The target is a cytochrome P450 from Diaporthales, or possibly one domain of it: MFFKTFTLAFSLVTAATASFVKRDETTKLYAYGKGISGFEVFAGPNGTAYIAASPNANLTELSWSSPSVDTTWNVTANITDPELPVDTGRTFYIVNSDAVYEPCGFKAPNEALPADASTTGFFLFGRQAFWSDGSVYEAQFWAKATGETDLYTLNWNKAGIEQIDSVPVTVKTTAPLVLELE

The starting design is a 67-residue minibinder: MKIRLRRSGELNEYDQEKFQSIIELAEDLAKRPEKNLKPPMKLFMKEFRKLESELKDKGIEAEVEFE

Folding the sequences together gives this model.
């Protein structure tokens, strides 16, 4: 007398999950404001955050790691030149003092943070970037003109007052619609 | 939850983008489970009132209703 033993858990799991390689989600951030139509956030020289209409030689394209779930926002550089060092990660910060108006930036693991910098408390709501300490919820991103066309530093305006050569921006994961019709 | 947004008149390109940002917040808020709605509702209202105030200075009314 023979009983055949069937293992049922095998068929459901193996067919779907074993054949599918899911990429880690990466996100770009874009700024929207007066005269700023969805400019991507880049790292510039010295790790300063920039927003620009298009990349240039001084700007490093970024991949943002899981900004929808993490409150500390890590980035990796999308370096295409194989002769450059691989940038394995930096941490986004704002300078979170109402006594100053400074660019945001990206801290390498061995760098000291600027005074009053915050590296946590970031979150998305409606695909938009906010900061919170648990009591206060803020979106105080401003774009400061560099003097070059369509190139700004991304600043944090904790005081929330008018700043020279600057406009407020909304930072989003939503990419702009780009129509290249001529 | 259902959220109804309304505005009077036409918006310039910049104000339309700001209104779109409010729509995106409302969409996120409407999808949330009923638990822990108080913090995101408070943040949504703060952002809506900023836009409402700016539009009012231009003679444009904006309204929000919750069901």
């Amino acid at each position: 007398m023979f009983f055949k033993t069937f293992t049922l858990a095998f068929s459901l799991v193996t067919a779907a999950t074993a054949s599918f390689v899911k990429r880690d989600e990466t996100t770009k951030l874009y700024a929207y404001g007066k005269g700023i139509s969805g400019f991507e956030v880049f790292a510039g020289p010295n790790g300063t955050a920039y927003i620009a209409a298009s990349p240039n030689a001084n700007l490093t394209e970024l991949s943002w790691s899981s900004p929808s779930v993490d409150t500390t926002w890590n980035v990796t550089a999308n370096i295409t030149d194989p002769e450059l060092p691989v940038d394995t990660g930096r941490t986004f910060y704002i300078v979170n003092s109402d006594a100053v108006y400074e660019p945001c930036g990206f801290k390498a693991p061995n760098e000291a943070l600027p005074a009053d910098a915050s590296t946590t408390g970031f979150f998305l709501f409606g695909r938009q970037a906010f900061w919170s300490d648990g009591s206060v919820y803020e979106a105080q991103f401003w774009a400061k003109a560099t003097g070059e066309t369509d190139l700004y530093t991304l600043n944090w305006n904790k005081a929330g007052i008018e700043q020279i050569d600057s406009v407020p921006v909304t930072v989003k994961t939503t990419a702009p619609l780009v129509l290249e019709l001529e | 939850m259902k959220i109804r947004l309304r505005r009077s008149g036409e918006l310039n390109e910049y104000d339309q983008e700001k209104f779109q940002s409010i729509i995106e917040l409302a969409e996120d808020l409407a999808k949330r489970p009923e638990k822990n709605l108080k913090p995101p509702m408070k943040l949504f209202m703060k952002e809506f009132r900023k836009l409402e105030s700016e539009l009012k200075d231009k003679g444009i009314e904006a309204e929000v209703e919750f069901e």

The site on the target combines an aromatic patch (F123, F125, F130 and Y137) with polar Q128, positively charged R127 and K172, and a stretch from Y32 to K34. The binder's first helix meets both polar and aromatic residues, while its second rests on the aromatic patch. All structures here are computed, so every effect on binding is a prediction, not a measurement.

Each round mutates the working design, the best one so far.

## Round 1: P39F

What's the predicted effect of P39F on binding? Neutral.

In the binder's second helix, P39 only grazes target Y137, whereas phenylalanine lies against both F123 and Y137. Meanwhile, binder L29 loses target F125 and binder L43 loses Y137, which may cancel the gain. The mutation is not kept.

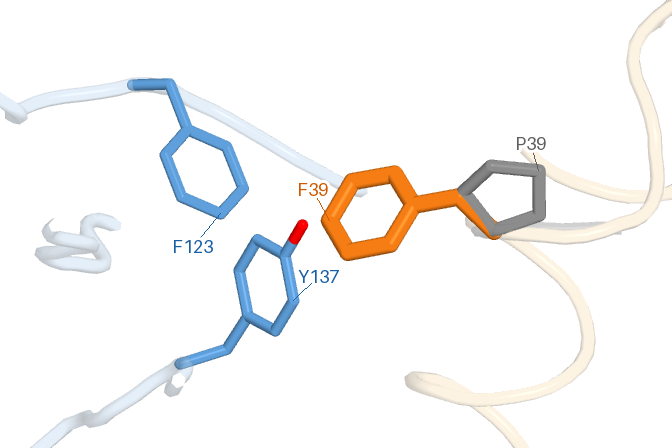
P39F beside target F123 and Y137, with the old side chain in gray, the new one in orange and target residues in blue. Each close-up shows one of several predicted models, with close polar atoms joined by dashes; the discussion ignores those that don't recur across predictions.

## Round 2: L25M+D28P+L29M

Is L25M+D28P+L29M something I'd regret ordering? Probably; predicted binding gets far worse.

All three original first-helix residues touch target F125, and binder D28 also hydrogen-bonds to the backbone of target G126. The variant cannot be placed reliably on the target. Proline cannot make that bond and tends to break helices, so it is a suspect, though the methionines may contribute.

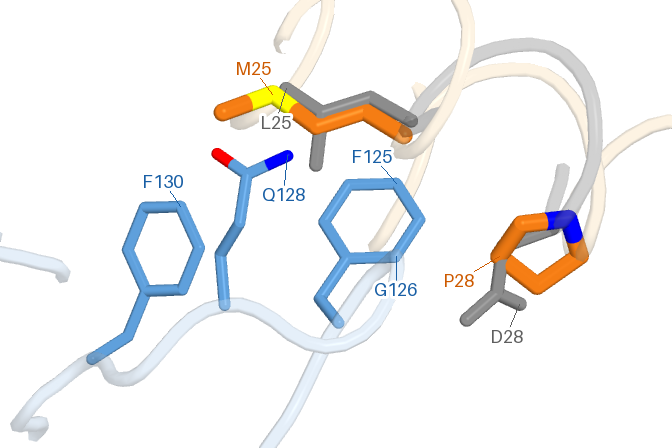
L25M and D28P with target F125, G126, Q128 and F130.

## Round 3: Y14V

In predicted binding, is Y14V an improvement or a regression over the working design? A regression.

Y14, in the binder's first helix, covers target G33 and K34. Valine keeps only K34, suggesting that the tyrosine ring is needed to reach the flat surface a glycine offers.

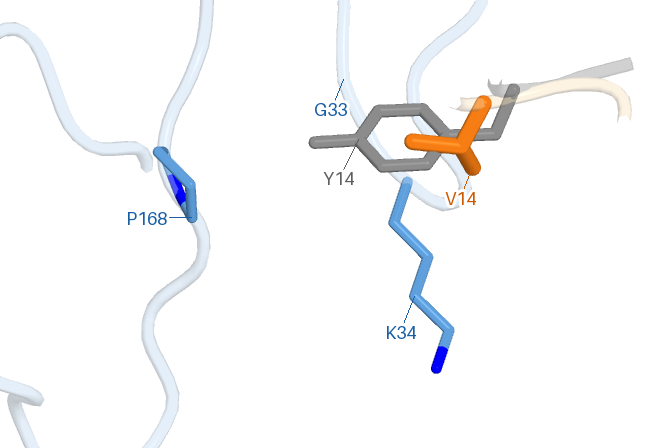
Y14V with target G33, K34 and P168.

## Round 4: D28T

What does D28T do to modeled binding? Negative, and strongly so.

The first-helix aspartate sits against target F125 and G126 and bonds to the G126 backbone. With threonine, no convincing bound arrangement emerges. Its branched, neutral side chain probably cannot reproduce that bond, a loss it would share with the earlier proline.

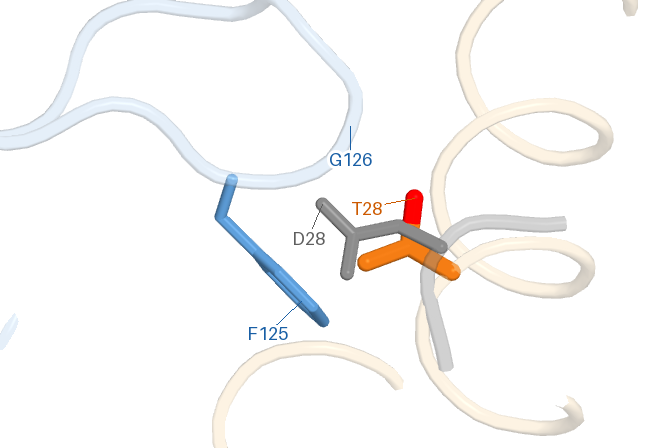
D28T with target F125 and G126.

## Round 5: S21Y

Would I regret ordering S21Y? Probably; binding is expected to fall sharply.

S21, in the binder's first helix, makes a backbone hydrogen bond with target Q128 and also bonds to target K172. The tyrosine variant has no dependable placement, plausibly because a large ring cannot fit where the helix approaches so closely.

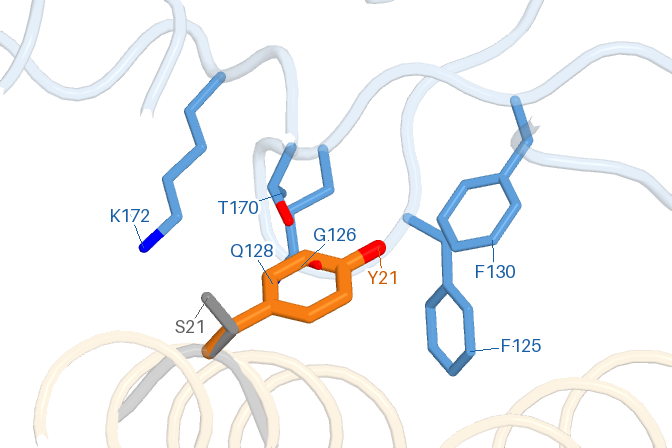
S21Y with target F125, Q128, F130, T170 and K172.

## Round 6: E17D+L43I+E47R

Is E17D+L43I+E47R an improvement or a regression? Neither; its predicted binding is on par.

In the first helix, shortening E17 gives up a salt bridge to target K172 and most contact with Y32. In the second, isoleucine at 43 loses target F123, while arginine at 47 keeps target F130 and adds a hydrogen bond to Q128. Binder E24 also gains a bond to target T174. Gains and losses may balance, and the working design stays.

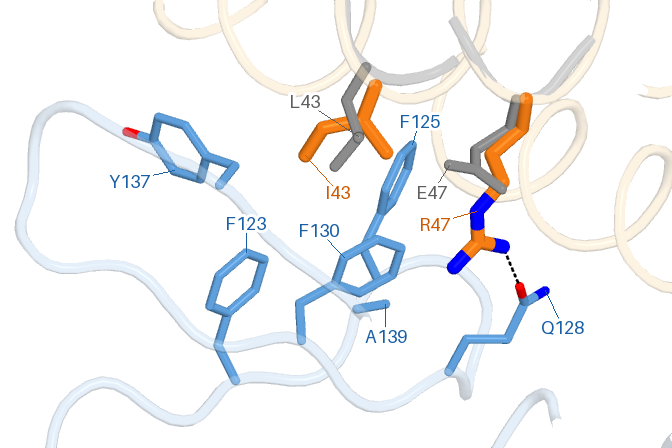
L43I and E47R with target F123, F125, Q128, F130 and Y137.

## Round 7: L43F

What's the computed effect of L43F on binding? Negative.

From the second helix, leucine touches target F123, F125, F130 and Y137. Phenylalanine trades F123 and F130 for A139, and binder L29 and F44 lose target F125. Although binder P39 and P40 gain target Y137, the larger ring seems to unsettle a close fit.

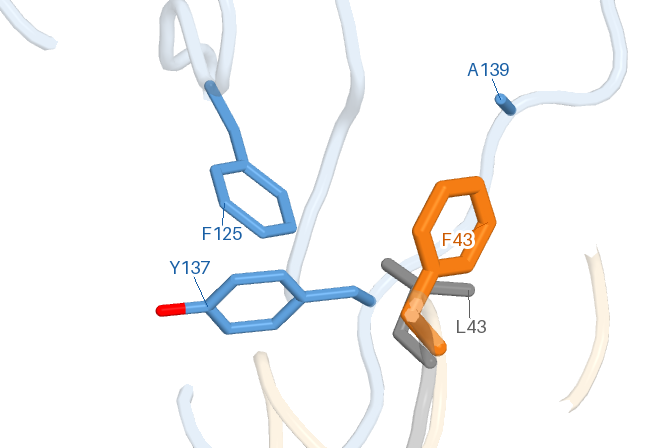
L43F with target F125, Y137 and A139.

## Round 8: E24Q+L29G+K46H

Is E24Q+L29G+K46H an order I'd regret? Probably; modeled binding is much worse.

In the working design, E24 forms salt bridges with target R127 and K172, L29 touches target F125, and K46 bonds to the backbone of target Y137. The variant's position on the target is uncertain. Removing a charge and putting flexible glycine in the first helix could both hurt, but no mutation can be singled out.

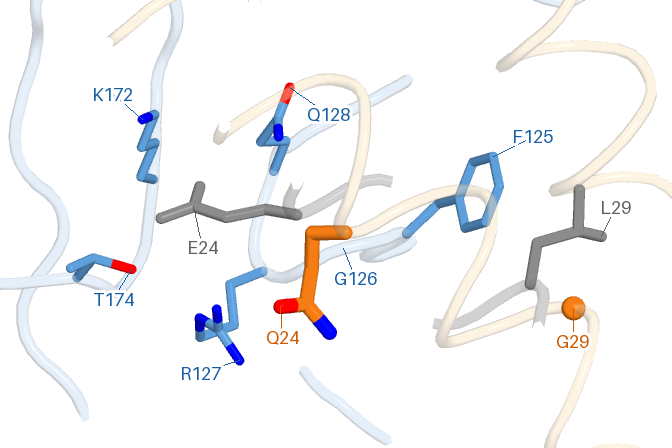
E24Q and L29G with target F125, R127 and K172.

## Round 9: I3V

For predicted binding, is I3V an improvement or a regression? An improvement.

I3, in the binder's first strand, has no lasting target contact. With valine, its backbone hydrogen-bonds to that of target L8, and binder E61 meets target M1. The strand appears to pair with the target's N-terminal segment, though the contacts don't explain why a smaller side chain encourages this. I3V joins the working design.

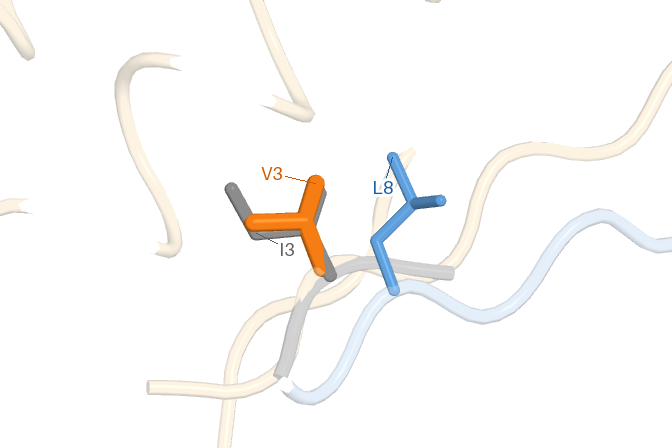
I3V with target L8.

## Round 10: K46R

How does K46R affect predicted binding? Neutral.

Lysine and arginine are both long and positive, and either bonds from the second helix to the backbone of target Y137. Binder K2 and E61 lose target A9 and F3, respectively, at no evident cost. Lysine stays.

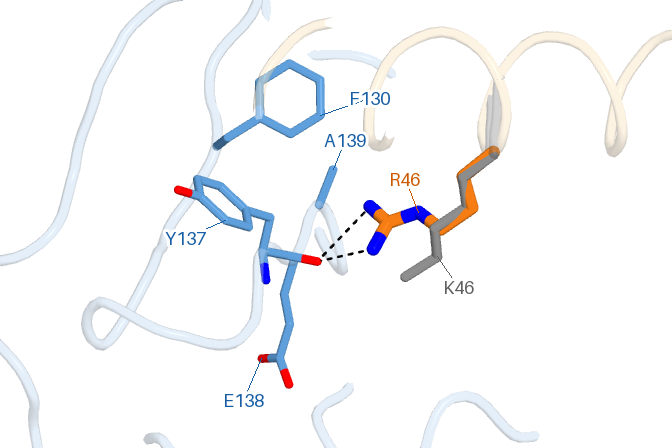
K46R with target F130, Y137, E138 and A139.

## Round 11: R6Y

Would I regret ordering R6Y? Probably; computed binding gets worse.

R6, in the binder's first strand, lies against target F3 and T5, while tyrosine retains only T5. Binder S8 also loses target M1, and binder F19 loses target F6. A looser hold on the N-terminal segment may explain the decline.

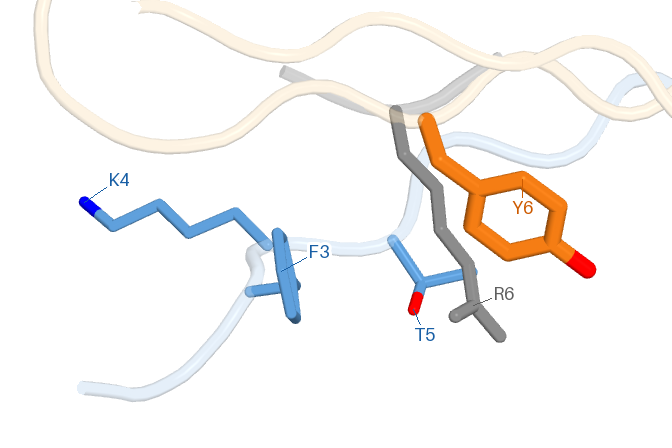
R6Y with target F3, K4 and T5.

## Round 12: E17D

Is E17D alone an improvement or a regression in modeled binding? A regression.

The first-helix glutamate rests on target Y32 and forms a salt bridge with K172. Aspartate, one carbon shorter, hardly reaches either, so length seems to matter as well as charge. Its companions in round 6 may have masked this cost, although that design also lacked I3V.

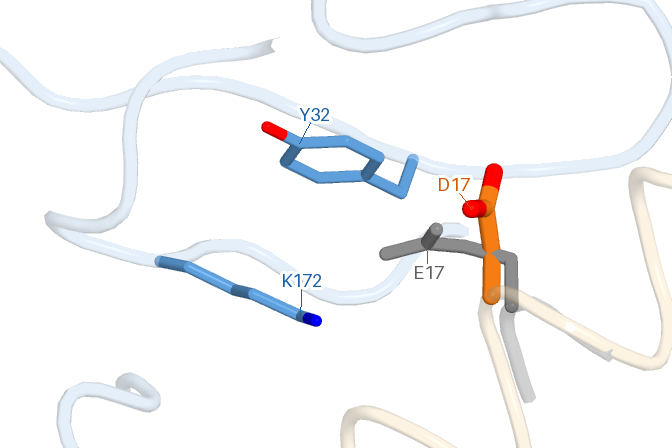
E17D with target Y32 and K172.

## Round 13: S21K+L25I+E27F

What's the expected effect of S21K+L25I+E27F on binding? Negative, by a wide margin.

Along the working design's first helix, S21 bonds to target Q128 and K172, L25 nestles among target F125, Q128 and F130, and E27 touches target L8. The variant yields no trustworthy complex. Lysine at 21 may crowd the site, as tyrosine might, and repel target K172, but its effect is not isolated.

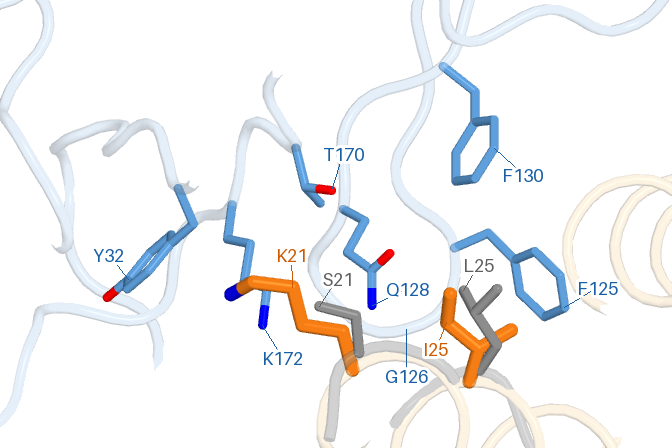
L25I and S21K with target F125, Q128, F130 and K172.

## Round 14: R4T+S8T+K31G

Is R4T+S8T+K31G something I'd regret ordering? Not really; predicted binding is about the same.

Binder R4, in the first strand, touches target T7; loop residue S8 touches target M1; and K31, in the first helix, brushes target F10. None of the replacements holds a steady contact, suggesting that these particular interactions add little. The mutations are not kept.

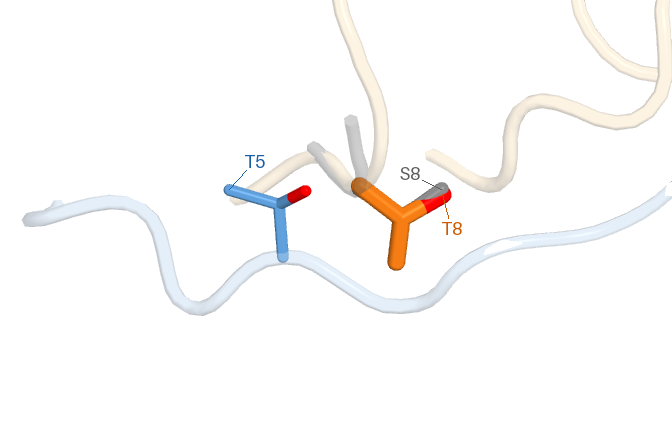
S8T with target T5.

## Round 15: L5Q+R6Y+K46R

Is L5Q+R6Y+K46R an improvement or a regression in computed binding? A large regression.

Binder L5 pairs backbone to backbone with target F6, and binder R6 touches target F3 and T5. Both replacements disengage, binder residues 2 to 4 lose their contacts too, and the binder shifts. Position 46 keeps its bond to target Y137. Since K46R alone is neutral and R6Y alone costs less, L5Q probably adds to the damage.

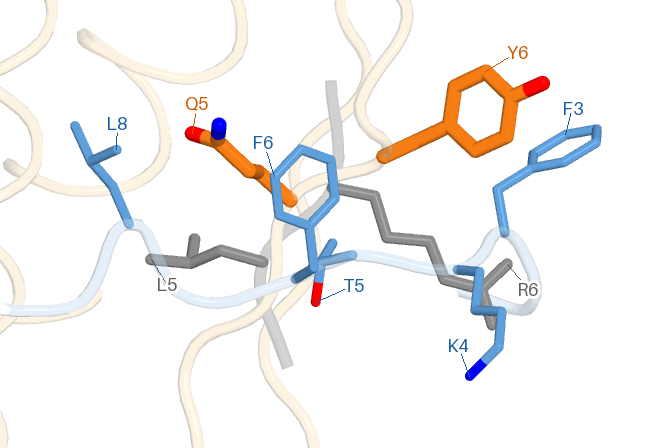
R6Y and L5Q with target F3, K4, T5, F6 and L8.

## Round 16: R7H+K18Q+P40F

What's the predicted effect of R7H+K18Q+P40F on binding? Positive.

In the second helix, P40 only skims target F125, whereas phenylalanine settles against F123 and F125. In the first strand, R7H gives up a backbone bond to target K4 but also removes a positive charge beside that lysine. In the first helix, Q18 newly grazes target Y32 and T170.

Elsewhere, binder E24 gains target G126, while binder R4, E27 and R32 lose contacts. Better aromatic packing and less repulsion are both plausible causes, and this round cannot separate them. All three mutations are carried forward.

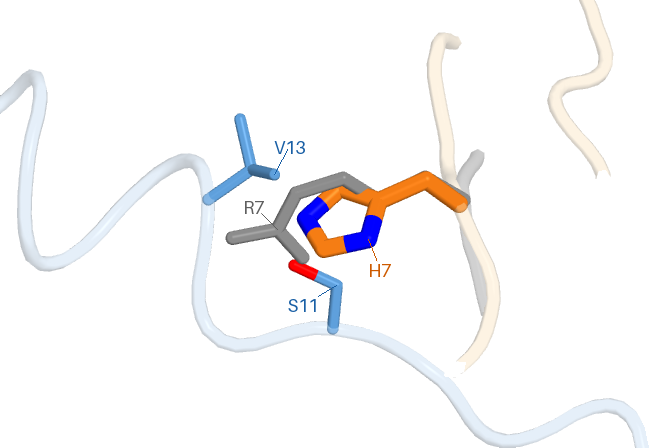
R7H with target S11 and V13.

## Round 17: K46R

Would I regret ordering K46R on this working design? Not really; modeled binding is essentially unchanged.

Binder K46 now makes only glancing contact with target Y137 and E138. Arginine restores the hydrogen bond to the Y137 backbone without clear benefit, so that bond seems to count for little. Lysine stays.

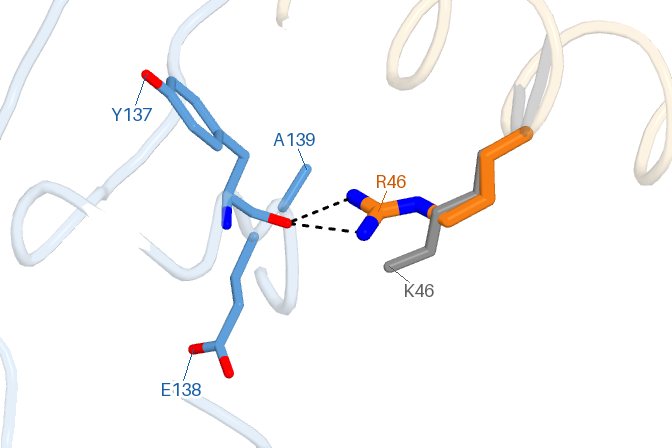
K46R with target Y137, E138 and A139.

## What this target wants

The best design overall carries I3V+R7H+K18Q+P40F. Its interface is modeled with confidence, and it is predicted to bind far better than the starting design.

Its sequence is: MKVRLRHSGELNEYDQEQFQSIIELAEDLAKRPEKNLKPFMKLFMKEFRKLESELKDKGIEAEVEFE

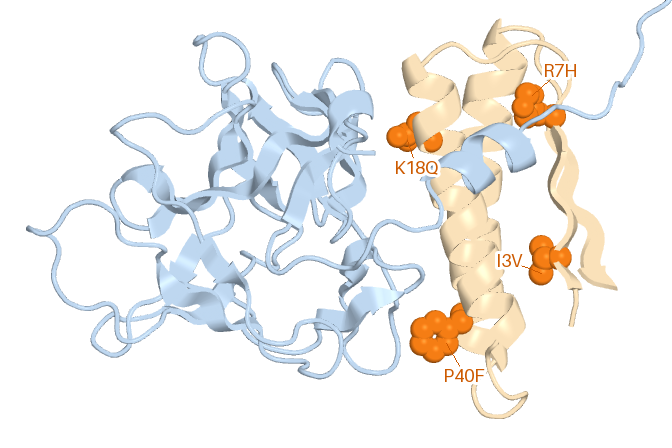
The final complex, with the target in pale blue, the binder in pale orange and side chains that differ from the start as orange spheres.

On the binder's first helix, the predictions favor a broad ring at 14 over target G33 and K34, a full-length glutamate at 17 to reach target K172, a small polar serine at 21, and aspartate at 28 for the backbone of target G126. Binder E24, L25 and L29 complete this face, though they are only mutated in combinations.

On the second helix, the predictions favor hydrophobic side chains fitted to the target's aromatic patch: leucine at 43 and, on less direct evidence, phenylalanine at 40. Position 39 accepts proline or phenylalanine, and 46 accepts lysine or arginine. In the first strand they favor V3 with L5 and R6 left in place, although the target's N-terminal segment is not part of the final modeled site, so contacts there deserve caution.

The changes to avoid, by these predictions, are bulk at binder positions 21 and 43, shorter side chains at 14 and 17, tyrosine at 6, and loss of the aspartate at 28.